User: The target is a bacterial protein of the ribosomal L7Ae/L30e/S12e/Gadd45 family: MTGGAGVDKSTLLKLLGLAHRAGRVACGFDAVAQLVARGRRPLVIVATDASPGQRDKILRLRPVREFWTDRLTRDELAPALGRKELIVVALADPDFLRGLGSGKSGKRPRKARGARRRPSDGK

The starting design is an 86-residue minibinder: PSEAQLEEMEMFVNMLEEAEANGESVIDVGIMYLFEAYFEYEEDPEMMEVVDDILNIIDKADTDEKLLEMGRENYEAYRAAVEAAQ

The predicted pose of the binder on its target:
Amino acid sequence: MTGGAGVDKSTLLKLLGLAHRAGRVACGFDAVAQLVARGRRPLVIVATDASPGQRDKILRLRPVREFWTDRLTRDELAPALGRKELIVVALADPDFLRGLGSGKSGKRPRKARGARRRPSDGK
Amino acid sequence: PSEAQLEEMEMFVNMLEEAEANGESVIDVGIMYLFEAYFEYEEDPEMMEVVDDILNIIDKADTDEKLLEMGRENYEAYRAAVEAAQ
Repeated sequence: MTGGAGVDKSTLLKLLGLAHRAGRVACGFDAVAQLVARGRRPLVIVATDASPGQRDKILRLRPVREFWTDRLTRDELAPALGRKELIVVALADPDFLRGLGSGKSGKRPRKARGARRRPSDGK
Repeated sequence: PSEAQLEEMEMFVNMLEEAEANGESVIDVGIMYLFEAYFEYEEDPEMMEVVDDILNIIDKADTDEKLLEMGRENYEAYRAAVEAAQ
């Protein structure tokens, strides 16, 4: 069995790599704190093995969309982002960044309701 | 693929087309979709298959235009497969 409960770690690491390639990942406490200070409400991912002091400092950051604290160790997180050491990263809230305006308190539509449309196919 | 999987791919492509129409980065919207979808579907292996397909689409696309093209192609493949399974 290749999968565990919940999201596969390799898939999460691939996602982080994609976001990093797109320039959407803040790496390290200082970058994450700056993103939060600018009101960006990021998703913040904290290494599971961050020291209690490190974790406490990160978890006080506001505003934050959500903290994920139980997904990746530092030895998993750092290499995925091309770093030797890394205990925290953040992704900016796309709605704030792009002005999308769709409901973003950690929820997204499960499925479109009402009339469904085929995507445009250029025909 | 199931009807539910087809509906998810359809929603994804509609989301990309909406981003394009609004002058927004299609790739950024796609990446945000992936993070939200992995959160939403983390205990749903059927839907995670679609999310994995979408990850591969985004990983291979190098422009907004390519992402839209590949998204539409994958949607049509899903639709054809569902229709064939009747």

How does it sit?

Reply: Binder helix 2 lays I31, L34, F35 and Y38 across a hydrophobic target patch around L15 and A19. Helix 3 meets target K14, L18 and R21, while helices 1 and 4 meet the target's basic tail. All structures and outcomes here are computed predictions, not measurements. Each mutant is compared with the reference, the best design so far.

User: Binder D52, in helix 3, grazes target T11. Should I expect D52→M to change binding?

Reply: Yes, predicted binding improves, and this mutant becomes the reference. M52 rests against target T11, probably because methionine suits threonine's methyl group better than a carboxylate does. Binder Y38 also gains target L12, and binder Y41 hydrogen-bonds to target R108.

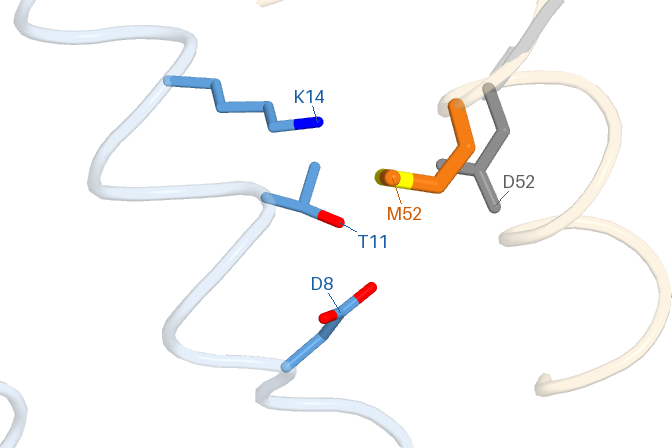
D52→M with target D8, T11 and K14, showing the old side chain gray, the new one orange and target residues blue. Each close-up shows one of several predicted models, with close polar atoms joined by dashes; the text goes by what most predictions agree on, which may be fewer bonds.

User: Binder E8 forms a salt bridge with target R108, F35 touches target L15 and L91, and E36 meets target K107 and R108. Characterise the outcome of E8→K + F35→Q + E36→D.

Reply: Greatly impaired predicted binding, with no reliable placement. Reversing a charge beside arginine and making a hydrophobic contact polar could both hurt, but their effects are not separated.

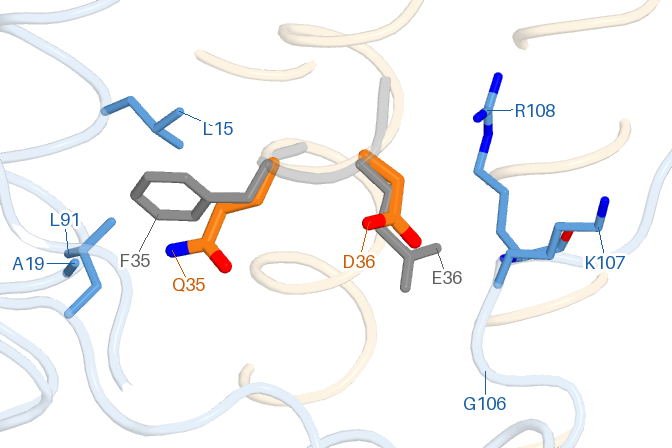
F35→Q + E36→D laid onto the reference pose, with target L15, L91, K107 and R108.

User: Does binding survive F35→L alone, at that contact with target L15 and L91?

Reply: Yes, it is predicted to stay about level. The binder shifts, bringing L35 to target A19, R24 and L97 and breaking binder D28's salt bridge with target R24. A smaller hydrophobic side chain seems acceptable, though the reference stays.

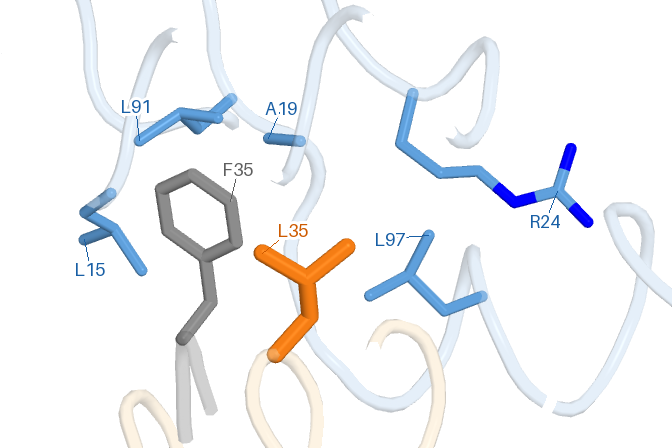
F35→L with target L15, A19, R24, L91 and L97.

User: Binder L55 lies against target K14, L15 and L18, while E43 and R79 skim target G6 and R118, respectively. Does E43→L + L55→N + R79→H strengthen the hold?

Reply: No, modelled binding weakens and the pose becomes uncertain. Losing leucine's nonpolar contact on helix 3 is a plausible cause, though the other edits may contribute.

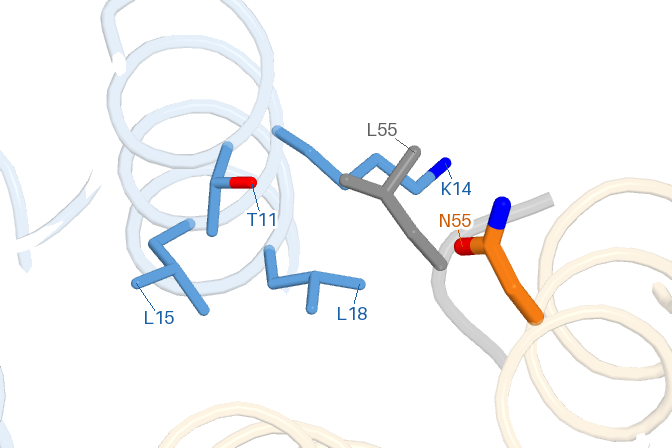
L55→N with target T11, K14, L15 and L18.

User: Binder M15, in helix 1, touches target P109. Should I expect M15→R to leave binding intact?

Reply: Roughly intact, by prediction. The pose moves and the arginine lands near target R98 and R113. The contacts do not explain why these like charges are tolerated.

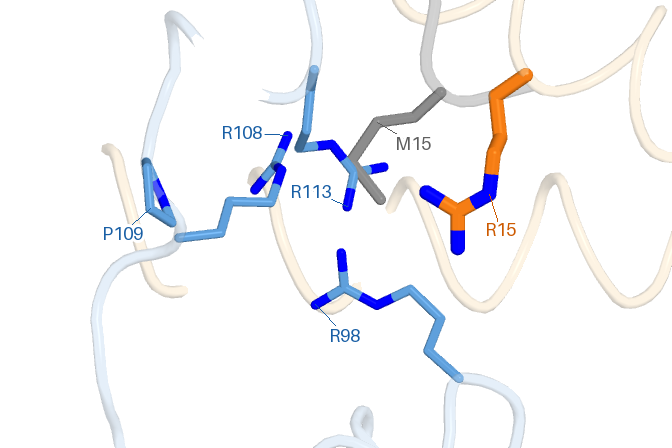
M15→R with target R98, P109 and R113.

User: Binder L34, in helix 2, sits against target L15. What is the outcome of L34→F?

Reply: Much poorer computed binding, without a dependable pose. Phenylalanine is still hydrophobic, so its larger, rigid ring probably fits badly.

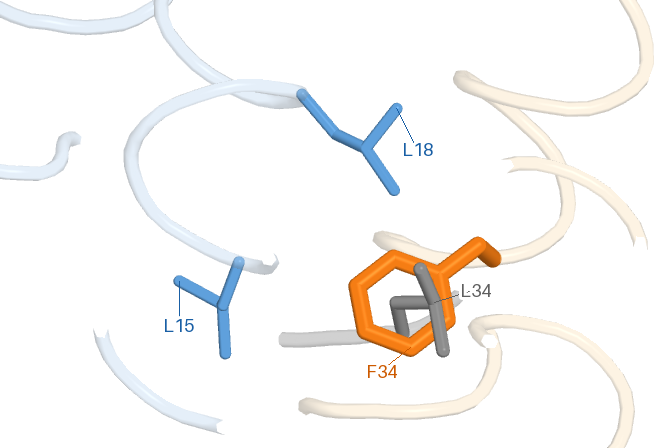
L34→F with target L15 and L18.

User: Binder Y38 contacts target V7, T11, L12, L15 and W68, and hydrogen-bonds to V7's backbone. Does binding survive Y38→I?

Reply: Yes, with little predicted change. In a shifted pose, I38 keeps target V7 and L15, suggesting that neither the ring nor its hydrogen bond is essential.

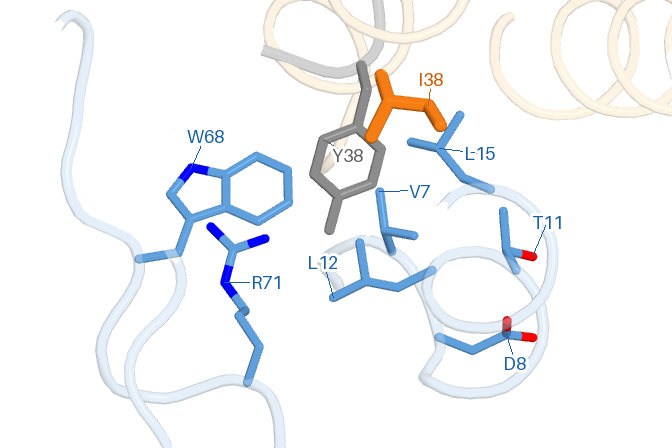
Y38→I with target V7, T11, L12, L15 and W68.

User: Binder E24 touches target L100, A37 brushes target R108, and V51 has no stable partner. Does E24→D + A37→L + V51→I strengthen binding?

Reply: No, predicted binding stays roughly where it was. The pose shifts, D24 and L37 make no lasting contact, and I51 only grazes target T11. These positions appear peripheral.

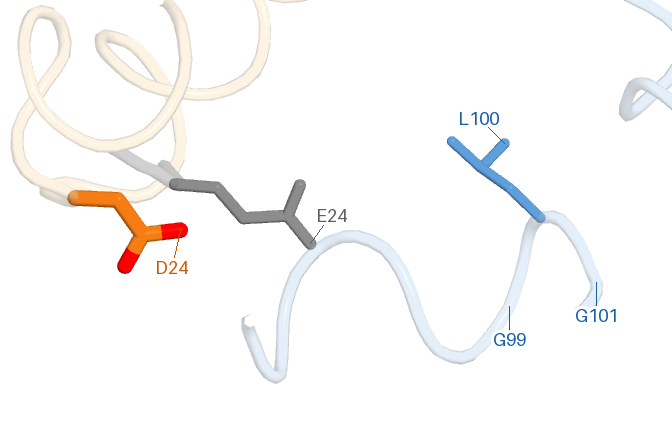
E24→D with target G99, L100 and G101.

User: Binder E7, in helix 1, has no steady partner in the reference. Should I expect E7→R to change binding?

Reply: It is expected to stay about the same. The binder moves, but R7 finds no partner either, which may be why reversing the charge matters little.

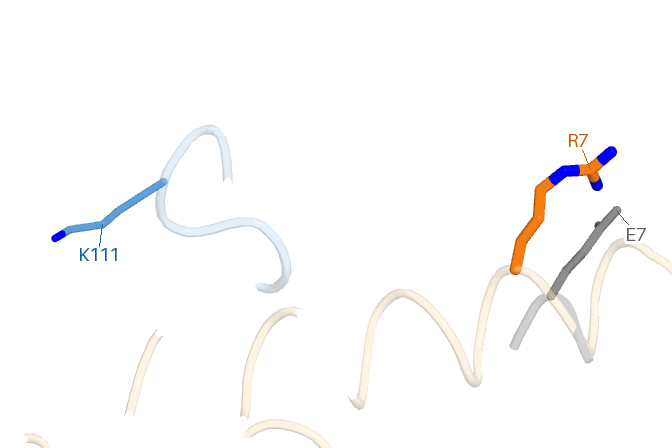
E7→R with target K111.

User: Binder A4 lacks a regular contact, F35 meets target L15 and L91, and Y41 hydrogen-bonds to target R108. Characterise A4→W + F35→Q + Y41→D.

Reply: Severely impaired binding in the prediction, and no trustworthy placement. Both mutants containing F35→Q fare badly, hinting that this patch disfavors a polar amide, but neither isolates that edit.

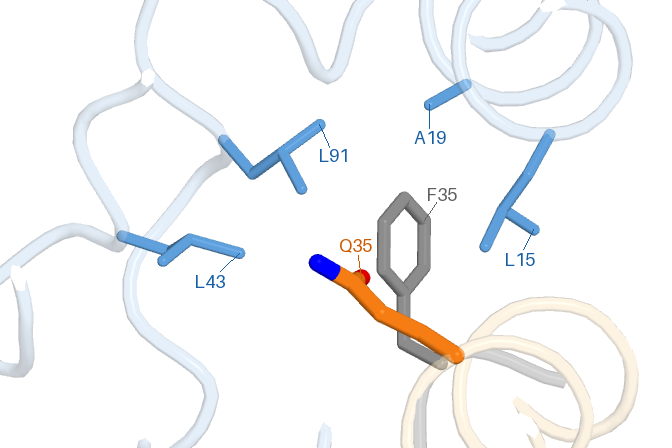
F35→Q laid onto the reference pose, with target L15, A19, L43 and L91.

User: Does binding survive L34→R, at the binder's contact with target L15?

Reply: No, modelled binding falls sharply and no clear pose emerges. Arginine probably brings both excess length and an unwelcome charge to a snug, nonpolar spot.

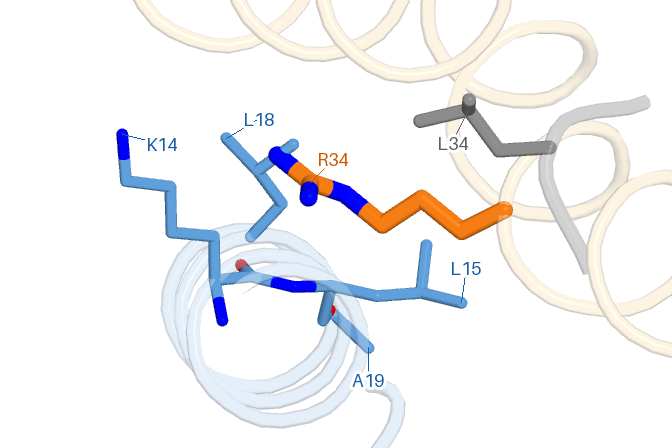
L34→R laid onto the reference pose, with target K14, L15, L18 and A19.

User: Binder E10, in helix 1, lightly touches target R117. Does E10→V tighten the hold?

Reply: No, computed binding is about the same. V10 meets target P119, but binder Y38 loses target L12 and binder Y41 loses its bond to target R108, so gains and losses may cancel.

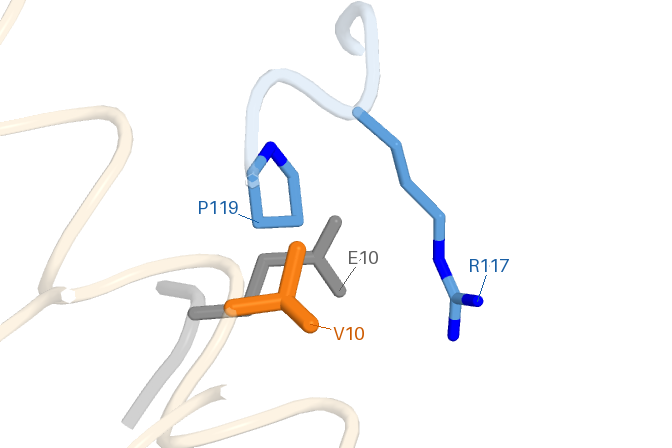
E10→V with target R117 and P119.

User: Binder L34 touches target L15, N56 has no consistent partner, and I58 contacts target L18 and makes a backbone hydrogen bond with target R21. Should I expect L34→W + N56→Y + I58→Y to change binding?

Reply: Yes, the prediction is much worse, with the placement unresolved. Crowding by tryptophan would fit the other results at position 34, though the tyrosines may also hurt.

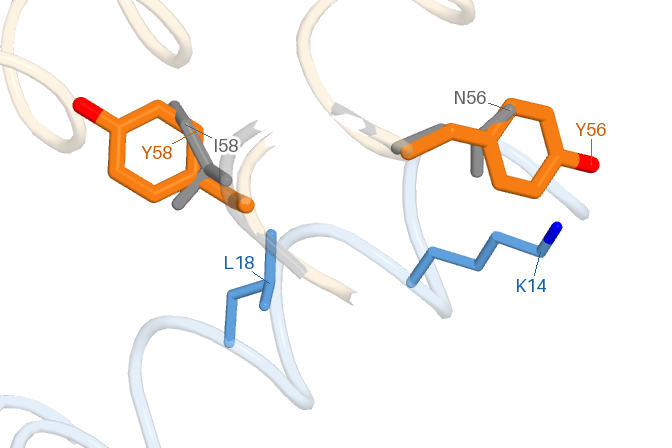
N56→Y + I58→Y laid onto the reference pose, with target K14 and L18.

User: Binder F35 touches target L15 and L91, Y38 contacts target V7, T11, L12, L15 and W68, and loop residue E43 skims target G6. Characterise F35→L + Y38→F + E43→S.

Reply: Greatly improved predicted binding, making this mutant the reference. In a shifted pose, L35 meets target L15, A19, R24 and P94, F38 keeps target L15, and S43 has no steady partner. Binder I31 gains target L18 and A22, and binder M32 gains target R24, so helix 2 may seat better. Since F35→L alone changes little, the gain seems to need one or both of the other edits.

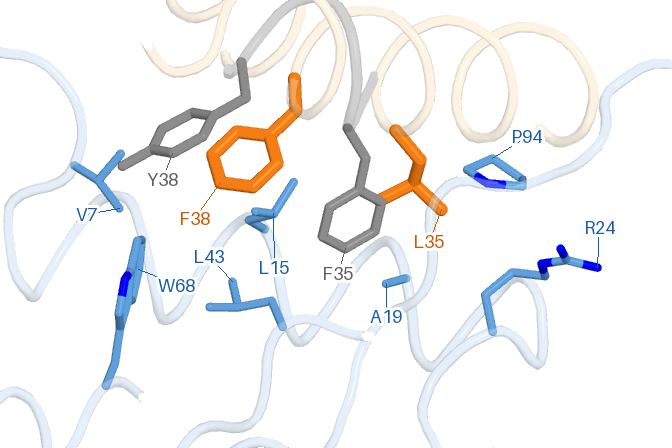
F35→L + Y38→F with target V7, L15, A19, R24 and P94.

User: Binder M32 now touches target R24, P94 and F96, A37 has no stable contact, and Y41 hydrogen-bonds to target K111. Does binding survive M32→H + A37→N + Y41→L?

Reply: No, it is predicted to weaken greatly. The pose shifts and H32 keeps only target R24, adding a hydrogen bond. N37 stays unengaged, and L41 grazes target R110. Lost nonpolar contact may be responsible, perhaps along with binder E36 approaching the similarly charged target D95.

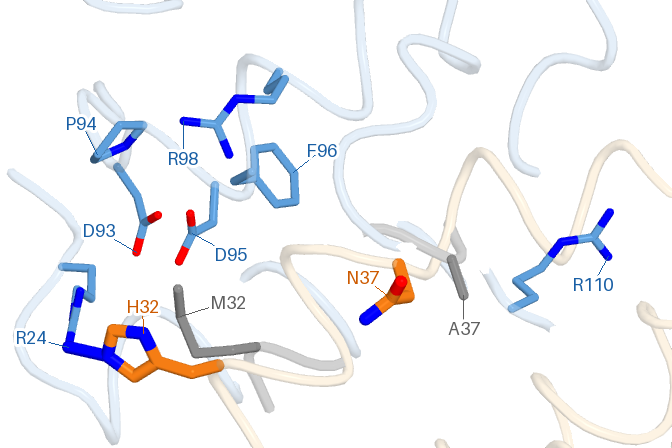
M32→H + A37→N with target R24, P94, D95, F96 and R110.

User: Binder F39 nestles among target L43, R65, L91, A92 and D93, M52 touches target T11, and R72 brushes target S120 and K123. Does F39→R + M52→N + R72→W strengthen binding?

Reply: No, modelled binding is far weaker. R39 meets target G99 instead, N52 only skims target T11, and W72 has no lasting contact. As the pose shifts, binder V13 and E17 lose target P119. Losing the ring's broad contact is a likely contributor, though no edit is isolated.

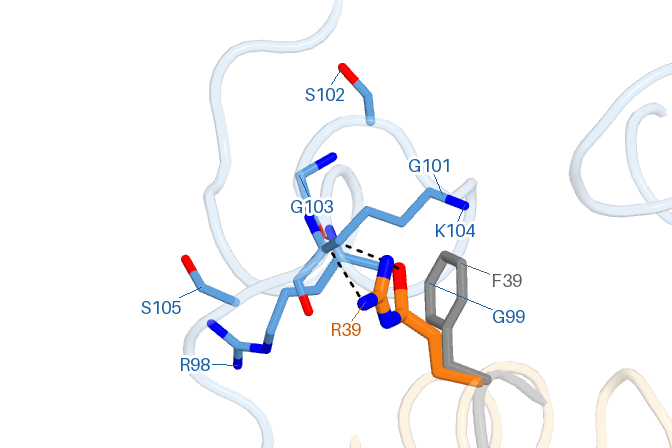
F39→R with the old binder laid onto the new pose, beside target R98, G99 and G101.

User: Binder M32 contacts target R24, P94 and F96, Y33 grazes target F96, and L55 meets target K14, L15 and L18. Should I expect M32→F + Y33→Q + L55→S to leave binding intact?

Reply: No, predicted binding drops steeply, with no reliable pose. A polar residue at binder position 55 again accompanies a loss, but the bulk of F32 or the loss of Y33's ring could also matter.

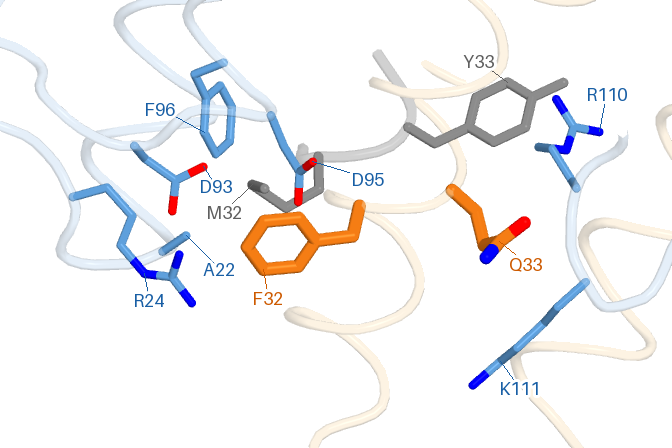
M32→F + Y33→Q with target A22, R24, D93 and F96.

User: Which design is best overall, and what does this target want?

Reply: The best carries F35→L + Y38→F + E43→S + D52→M and is predicted to bind far better than the start, with a confidently modelled interface.

Its sequence is: PSEAQLEEMEMFVNMLEEAEANGESVIDVGIMYLLEAFFEYESDPEMMEVVMDILNIIDKADTDEKLLEMGRENYEAYRAAVEAAQ

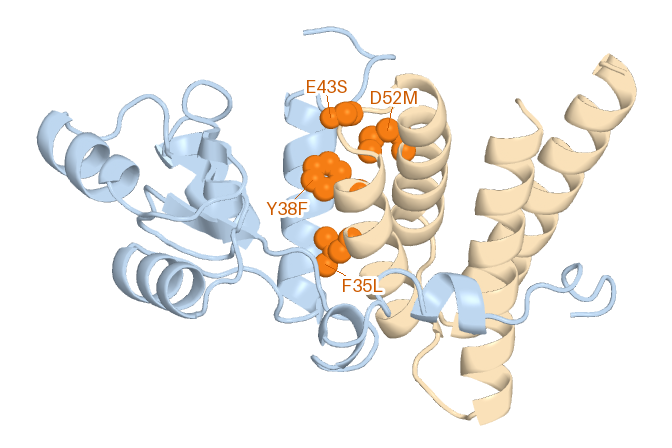
The final complex, with the target pale blue, the binder pale orange and the side chains changed from the start as orange spheres.

The predictions favor a hydrophobic face on binder helix 2. L34, L35 and F38 gather around target L15, I31 meets target L18 and A22, M32 reaches target P94 and F96, and F39 lies by target L43 and L91. On helix 3 they favor methionine over aspartate at position 52, beside target T11, and probably leucine at 55. Binder positions 7, 10 and 15, on the helix that meets the target's tail, tolerate the edits tried.

The clearest thing to avoid is an aromatic or arginine replacement for binder L34. Polar or charged residues at binder positions 32, 35, 39 and 55 also look unfavorable, although that evidence comes only from mutants with several edits.